User: Which surface of the target, a type II toxin-antitoxin system RelE/ParE family toxin, does this nanobody cover?

Target: MGFFKIDPKGSTEHDLKRIDRQYIPRILEAIESLAENPFPVQSKKLKDSEASYRLRVGDYRIIYQVDQQNKTVVIYHIRHRKDAYKR

Starting nanobody: QWQLVESGGGLVQAGGSLRLSCTASGFTVSSFVMGWYRQTAGNEREWVALISRGGLLLYADSVKGRFTISRDNAKNTVYLQMNSLKPEDTAVYYCTANEIIPGTYYNNIYWGQGTPVTVSS

Predicted complex (target, then binder):
């Protein structure tokens, strides 16, 4: 279990602007925890995707991929739970 | 009492640099998710940079590669180093401290008074 790099994509900026700011610290803590363990028990692999996962943080889901070769967790989206599986 | 005091704003020409400082009193900056937001006239405050309690850094795409957030725990201070400034960076910059509410997924957000930055062309 190594130290993964966290690579938040530009779509994360867009998503963060729409998120209730009261959630932001918890979301950052959840993202930070993925550097140590990208596969926590509360994370789930997304159906019909290659290496895409979601991690629940209250009403939000962090959508990410794990590149094990480069030891990188790529954060793509932070979405409300009702929208998490659309992209 | 809990207080955030920003400094370092001012007028700078495009391509220039500024370093903003945010000194906290009444709490320890390493115990909170610290950040910088900015607000242009007539718009809502927007996220610029965040630093988690464990030191994870997150930047808005519009500033990534140009701005650097950092924390000096000995001085209880958070910085925003702003390089390669553009006129669109003109805004009032606010330091934030995010207090996590136990037992929830919410936090309280504490704001500094703001420090104006003007980038002239």

Advisor: Mostly a helical face running from target E13 to E32, plus strand residues I6 and P8. Its nonpolar center, P25 and L28, is flanked by basic R21 and R26 and acidic E29 and E32. Numbering is sequential along each chain, not by an antibody scheme. All structures and binding changes here are computed, and none is confirmed by measurement.

User: Call the best design so far the parent. Does L to W at position 56, with Y to R at position 106, improve or worsen binding?

Advisor: Neither; the prediction is neutral, so the parent stays. In CDR2, W56 keeps target I31 but trades I6 and E32 for P8 and L28. In CDR3, R106 gives up target Q22 and only grazes R26.

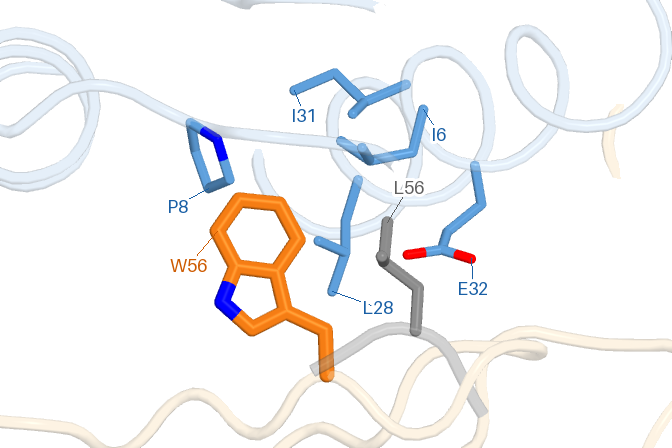
L to W at position 56, old side chain gray and new orange, with target I6, P8, L28, I31 and E32 in blue. Each close-up shows one of several predicted models, with close polar atoms joined by dashes; only those that persist from model to model count as bonds in the text.

User: Would Y to E at position 106 hurt the binder's grip?

Advisor: No, it is predicted to improve it, and this mutant becomes the parent. Packing against target Q22 gives way to a backbone hydrogen bond with R26. An acid may suit the nearby target arginines, although E106 shows no salt bridge.

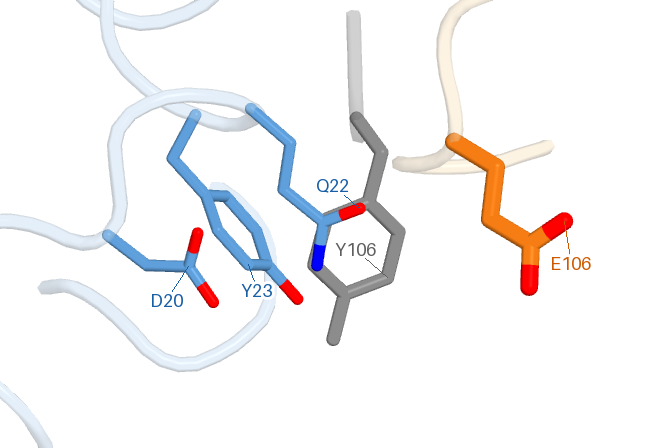
Y to E at position 106, with target D20, Q22 and Y23.

User: Does the mutant with I to D at position 109 lose affinity?

Advisor: No, predicted affinity is preserved, and the parent is unchanged. I109 in CDR3 only brushes target Q22 and the aspartate finds no lasting partner, so little seems to be at stake.

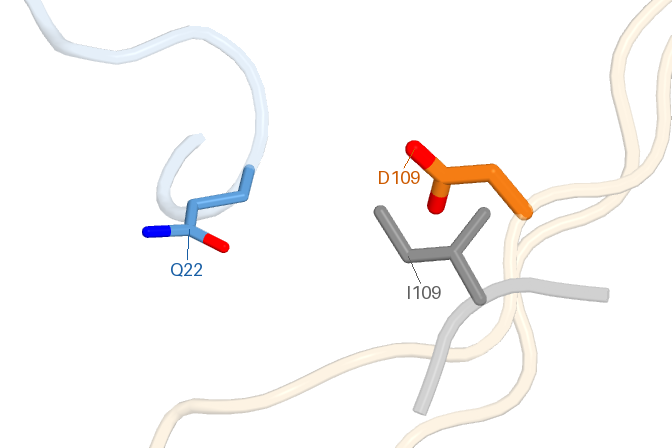
I to D at position 109, with target Q22.

User: What does L to F at position 58 do to affinity?

Advisor: Nothing meaningful; computed affinity holds steady, and L58 stays. The ring in CDR2 keeps target L16 and L28 and adds P8 and E13. Binder W47 and L50 lose target I24, however, which may cancel the gain.

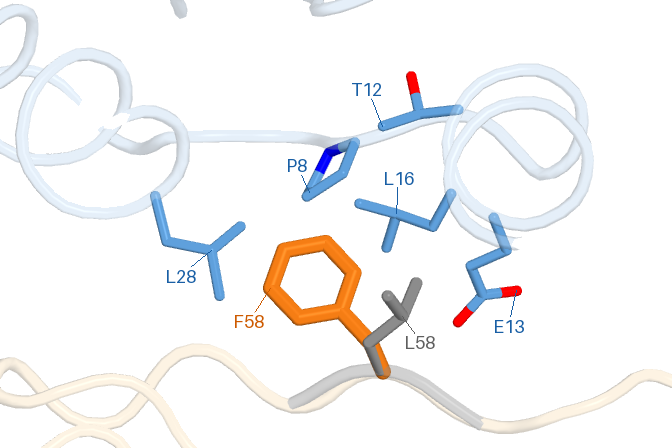
L to F at position 58, the old binder laid onto the new pose, with target P8, T12, E13, L16 and L28.

User: Give a verdict on G to A at position 54: tighter, looser or the same?

Advisor: Looser, by prediction, so the glycine remains. Alanine keeps the backbone hydrogen bond to target E32 and also rests against that residue, but binder L56 loses target I31 and binder I100 loses target P25. Even a methyl group may disturb how CDR2 sits.

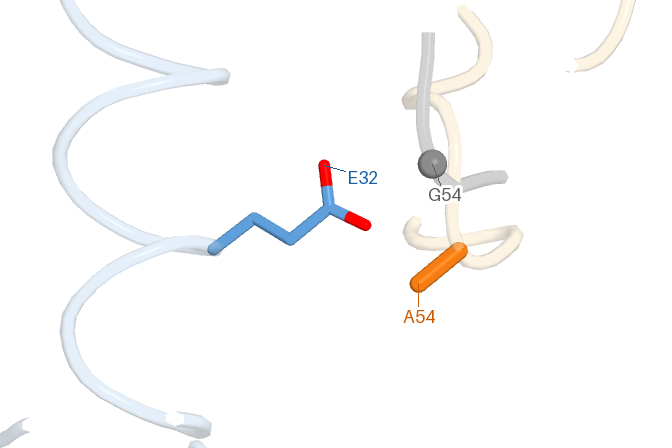
G to A at position 54, with target E32.

User: How does S to A at position 52 look?

Advisor: Promising: modelled binding improves, and A52 is carried forward. This CDR2 residue still touches target L28 and now packs against E32 instead of hydrogen bonding to it, while binder L56 gains a backbone hydrogen bond to E32. A small nonpolar group plausibly suits the neighboring leucine better than a hydroxyl does.

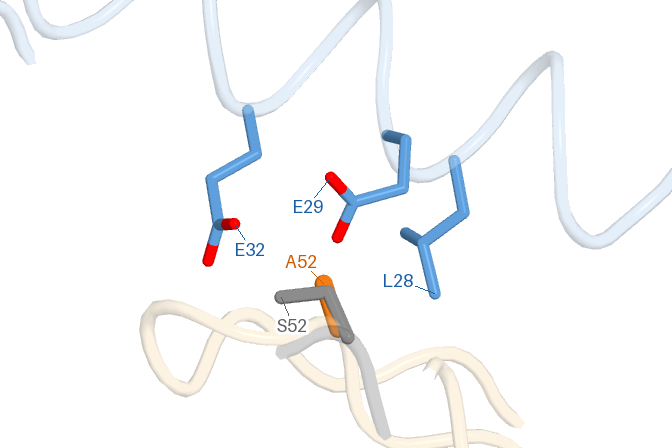
S to A at position 52, with target L28, E29 and E32.

User: Can you tell me whether G to N at position 55 improves or worsens binding?

Advisor: It worsens predicted binding and is dropped. The backbone hydrogen bond to target E32 survives and nearby binder leucines gain packing, so the contacts don't explain the decline.

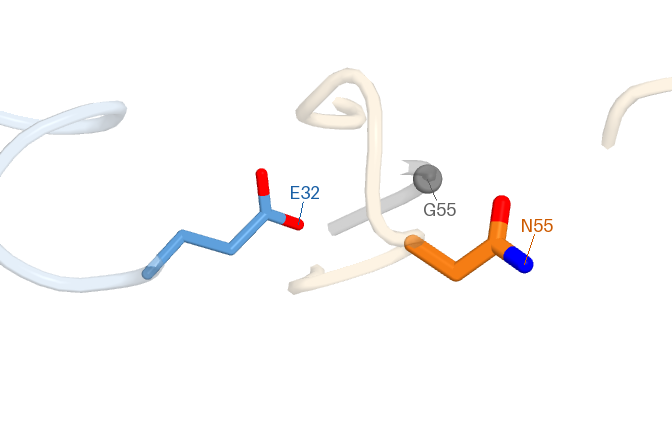
G to N at position 55, with target E32.

User: Would I to D at position 109 hurt the grip now that the parent carries A52?

Advisor: No, here it is expected to improve it, and D109 joins the parent. The contact with target Q22 disappears without a steady replacement, while binder Y105 moves from target G58 to A30 and S33. This substitution was neutral before, so its value seems to depend on the surrounding design.

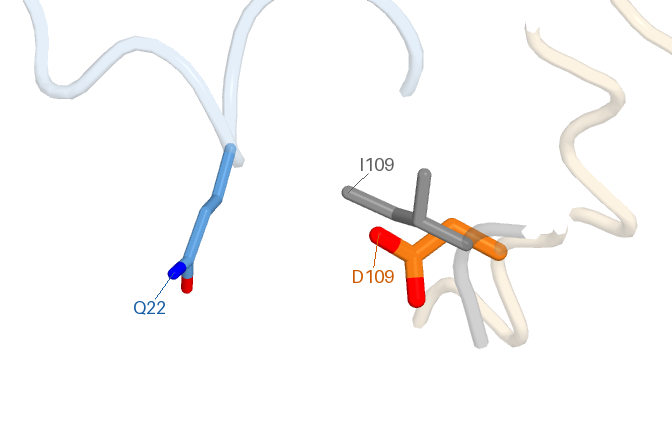
I to D at position 109, with target Q22.

User: Does this parent lose affinity with L to F at position 58?

Advisor: Yes, predicted affinity is lost, and leucine is retained. L58 touches only target L28, whereas the ring also reaches P8, E13 and L16. But the binder shifts, and its V33 and W47 lose target E29 and I24, respectively. Extra local packing may come at the expense of overall fit.

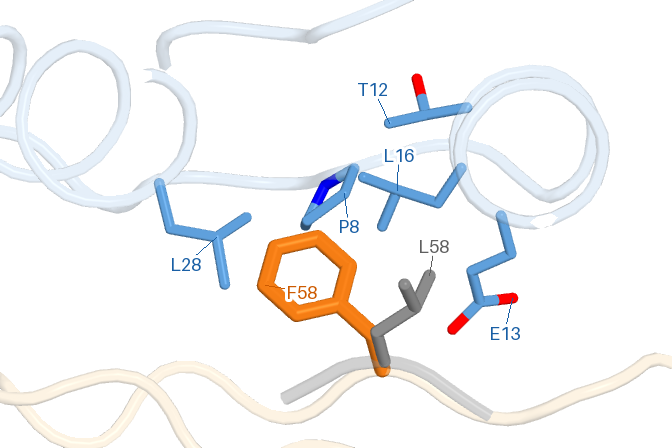
L to F at position 58, the old binder overlaid on the new pose, with target P8, T12, E13, L16 and L28.

User: What does I to N at position 100 do to affinity?

Advisor: It lowers computed affinity sharply, so I100 stays. In CDR3, isoleucine lies across target P25, R26 and E29, while asparagine keeps only R26. A polar amide is probably a poor cover for the proline ring and the carbon stems of the charged side chains.

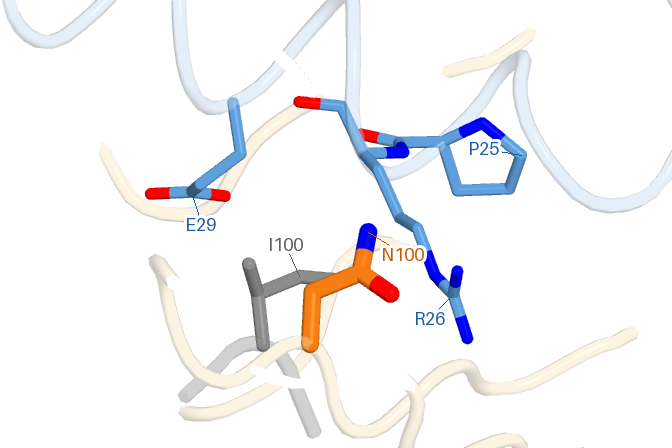
I to N at position 100, with target P25, R26 and E29.

User: Tighter, looser or the same for L to F at position 58 with T to K at position 104?

Advisor: Looser in the prediction, and neither is kept. K104 in CDR3 turns a glancing contact with target R26 into a backbone hydrogen bond. F58 again spreads from target L28 to P8, E13 and L16 as the binder moves. That resembles F58 alone, though the lysine's share is unresolved.

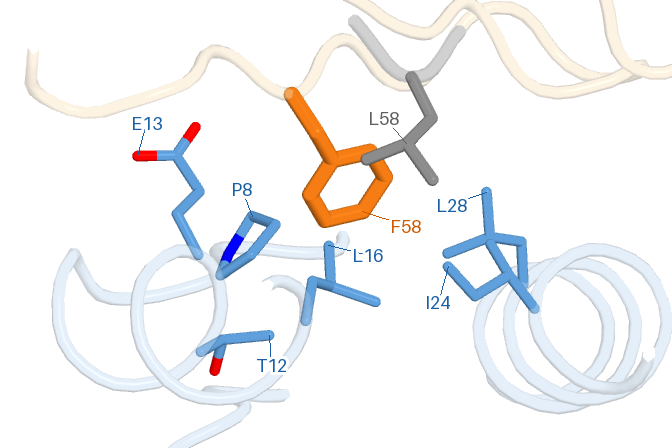
L to F at position 58, with target P8, T12, E13, L16, I24 and L28.

User: How does L to W at position 50 with G to R at position 55 look?

Advisor: Very poor; modelled binding deteriorates greatly, and the parent stands. W50 keeps target I24 but swaps P25 for L28, while R55 retains the backbone bond to target E32. The binder repositions and its A52 loses target L28. Crowding in CDR2 is plausible, but neither substitution can be singled out.

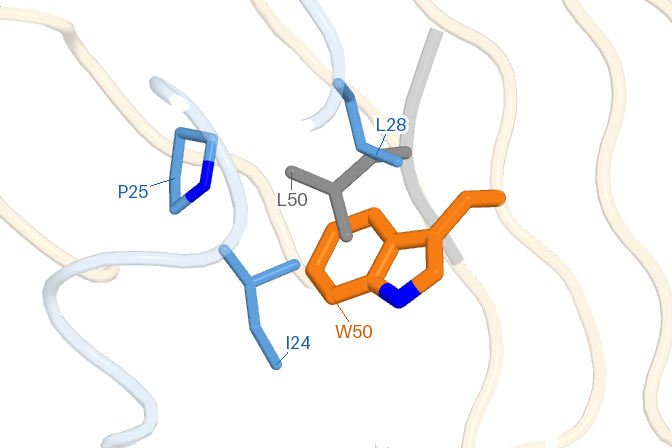
L to W at position 50, with target I24, P25 and L28.

User: Does F to A at position 32 with Y to P at position 105 improve or worsen binding?

Advisor: It improves predicted binding, and both enter the parent. Binder position 32, in CDR1, has no stable target contact either way. Y105 had touched target R26, A30, S33 and V57, whereas proline merely skims R26. The binder settles differently, its V33 gaining target L28 and its W47 gaining E13. Proline might stiffen CDR3, but the contacts give no clear explanation, and the credit belongs to the pair.

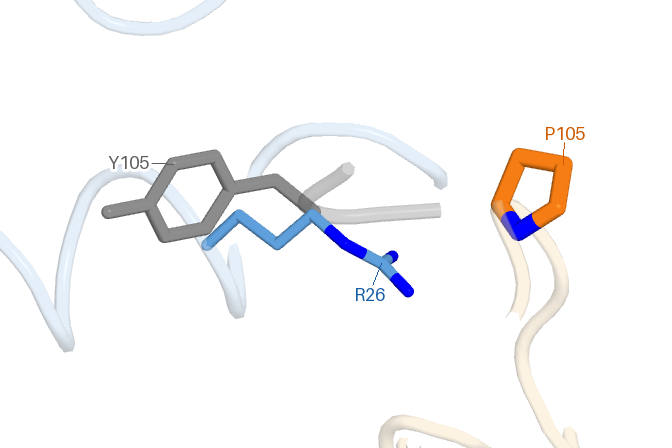
Y to P at position 105, the old binder laid onto the new pose, with target R26.

User: Would A to V at position 52 with L to V at position 56 hurt the grip?

Advisor: Yes, it is predicted to weaken binding severely, so both are discarded. V52 extends from target L28 to E29 and E32, while the shorter V56 keeps target E32 but loses I6 and P8. Crowding at the helix, lost reach to the strand, or both could be responsible.

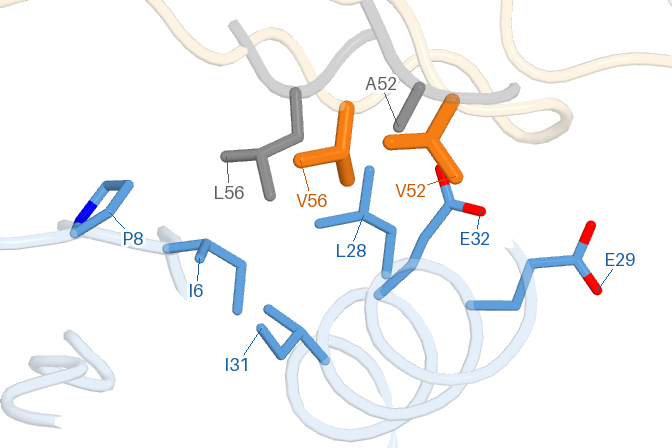
A to V at position 52 and L to V at position 56, with target I6, P8, L28, E29, I31 and E32.

User: Does the mutant with E to W at position 106 lose affinity?

Advisor: Yes, computed affinity falls, and E106 remains. Both residues make only faint contact with target R26, so contacts don't account for it. Losing a longer-range attraction to the target's arginines is one possibility.

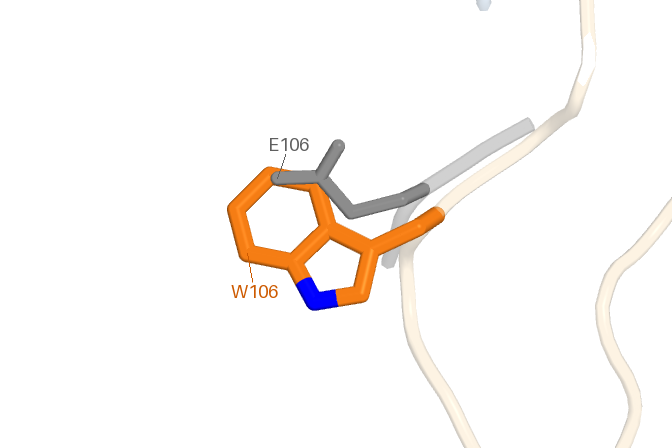
E to W at position 106, with no target residue close enough to draw.

User: What does G to R at position 55 do on its own?

Advisor: It lowers predicted affinity, so G55 stays. The backbone bond to target E32 persists, and binder L56 even gains target I31. Since asparagine also fares worse, this turn may need a backbone shape that glycine adopts most easily.

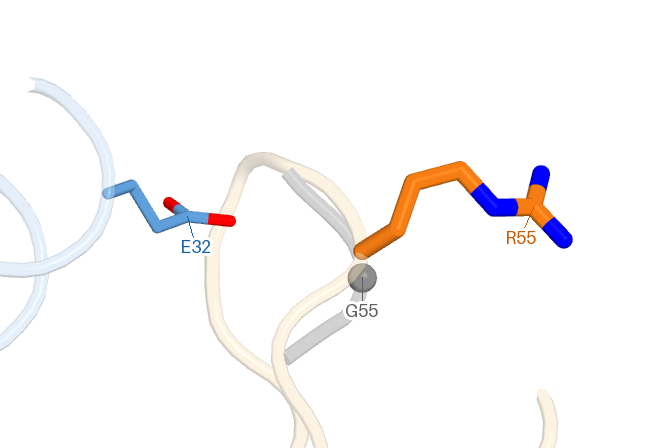
G to R at position 55, with target E32.

User: Which design ranks highest overall?

Advisor: The one combining F to A at position 32, S to A at position 52, Y to P at position 105, Y to E at position 106 and I to D at position 109. Its predicted binding is far better than the start's, and its interface is modelled with confidence.

Final nanobody: QWQLVESGGGLVQAGGSLRLSCTASGFTVSSAVMGWYRQTAGNEREWVALIARGGLLLYADSVKGRFTISRDNAKNTVYLQMNSLKPEDTAVYYCTANEIIPGTPENNDYWGQGTPVTVSS

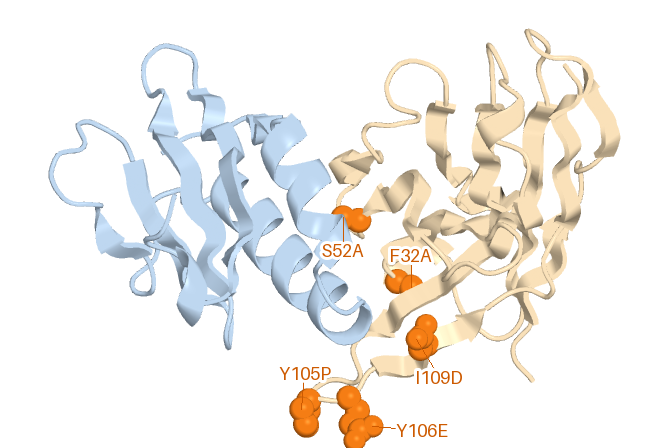
The whole final complex, target pale blue and binder pale orange, with side chains that differ from the start as orange spheres.

User: What does this target want from a binder?

Advisor: The predictions favor a compact CDR2 turn against target L28 and E32, with alanine at binder position 52 and glycines at 54 and 55. They also favor medium-sized aliphatic side chains: L56 reaching target I6 and P8, L58 over target L16 and L28, and especially I100 on target P25 and R26.

Around that core, framework Y37 and W111 meet target R21, and W47 covers target E13, L16 and K17. In the final model, binder R53, K64 and D109 form salt bridges with target E29, E13 and R21, respectively. Of these surrounding binder positions, only 109 is varied here. Glutamate is preferred at 106 despite little direct contact, and A32 and P105 are supported only together.

The predictions argue against larger residues at 54 or 55, asparagine at 100, tryptophan at 106, valines at both 52 and 56, and W50 paired with R55. Phenylalanine at 58 is also best avoided, since it touches more of the target without ever improving predicted binding.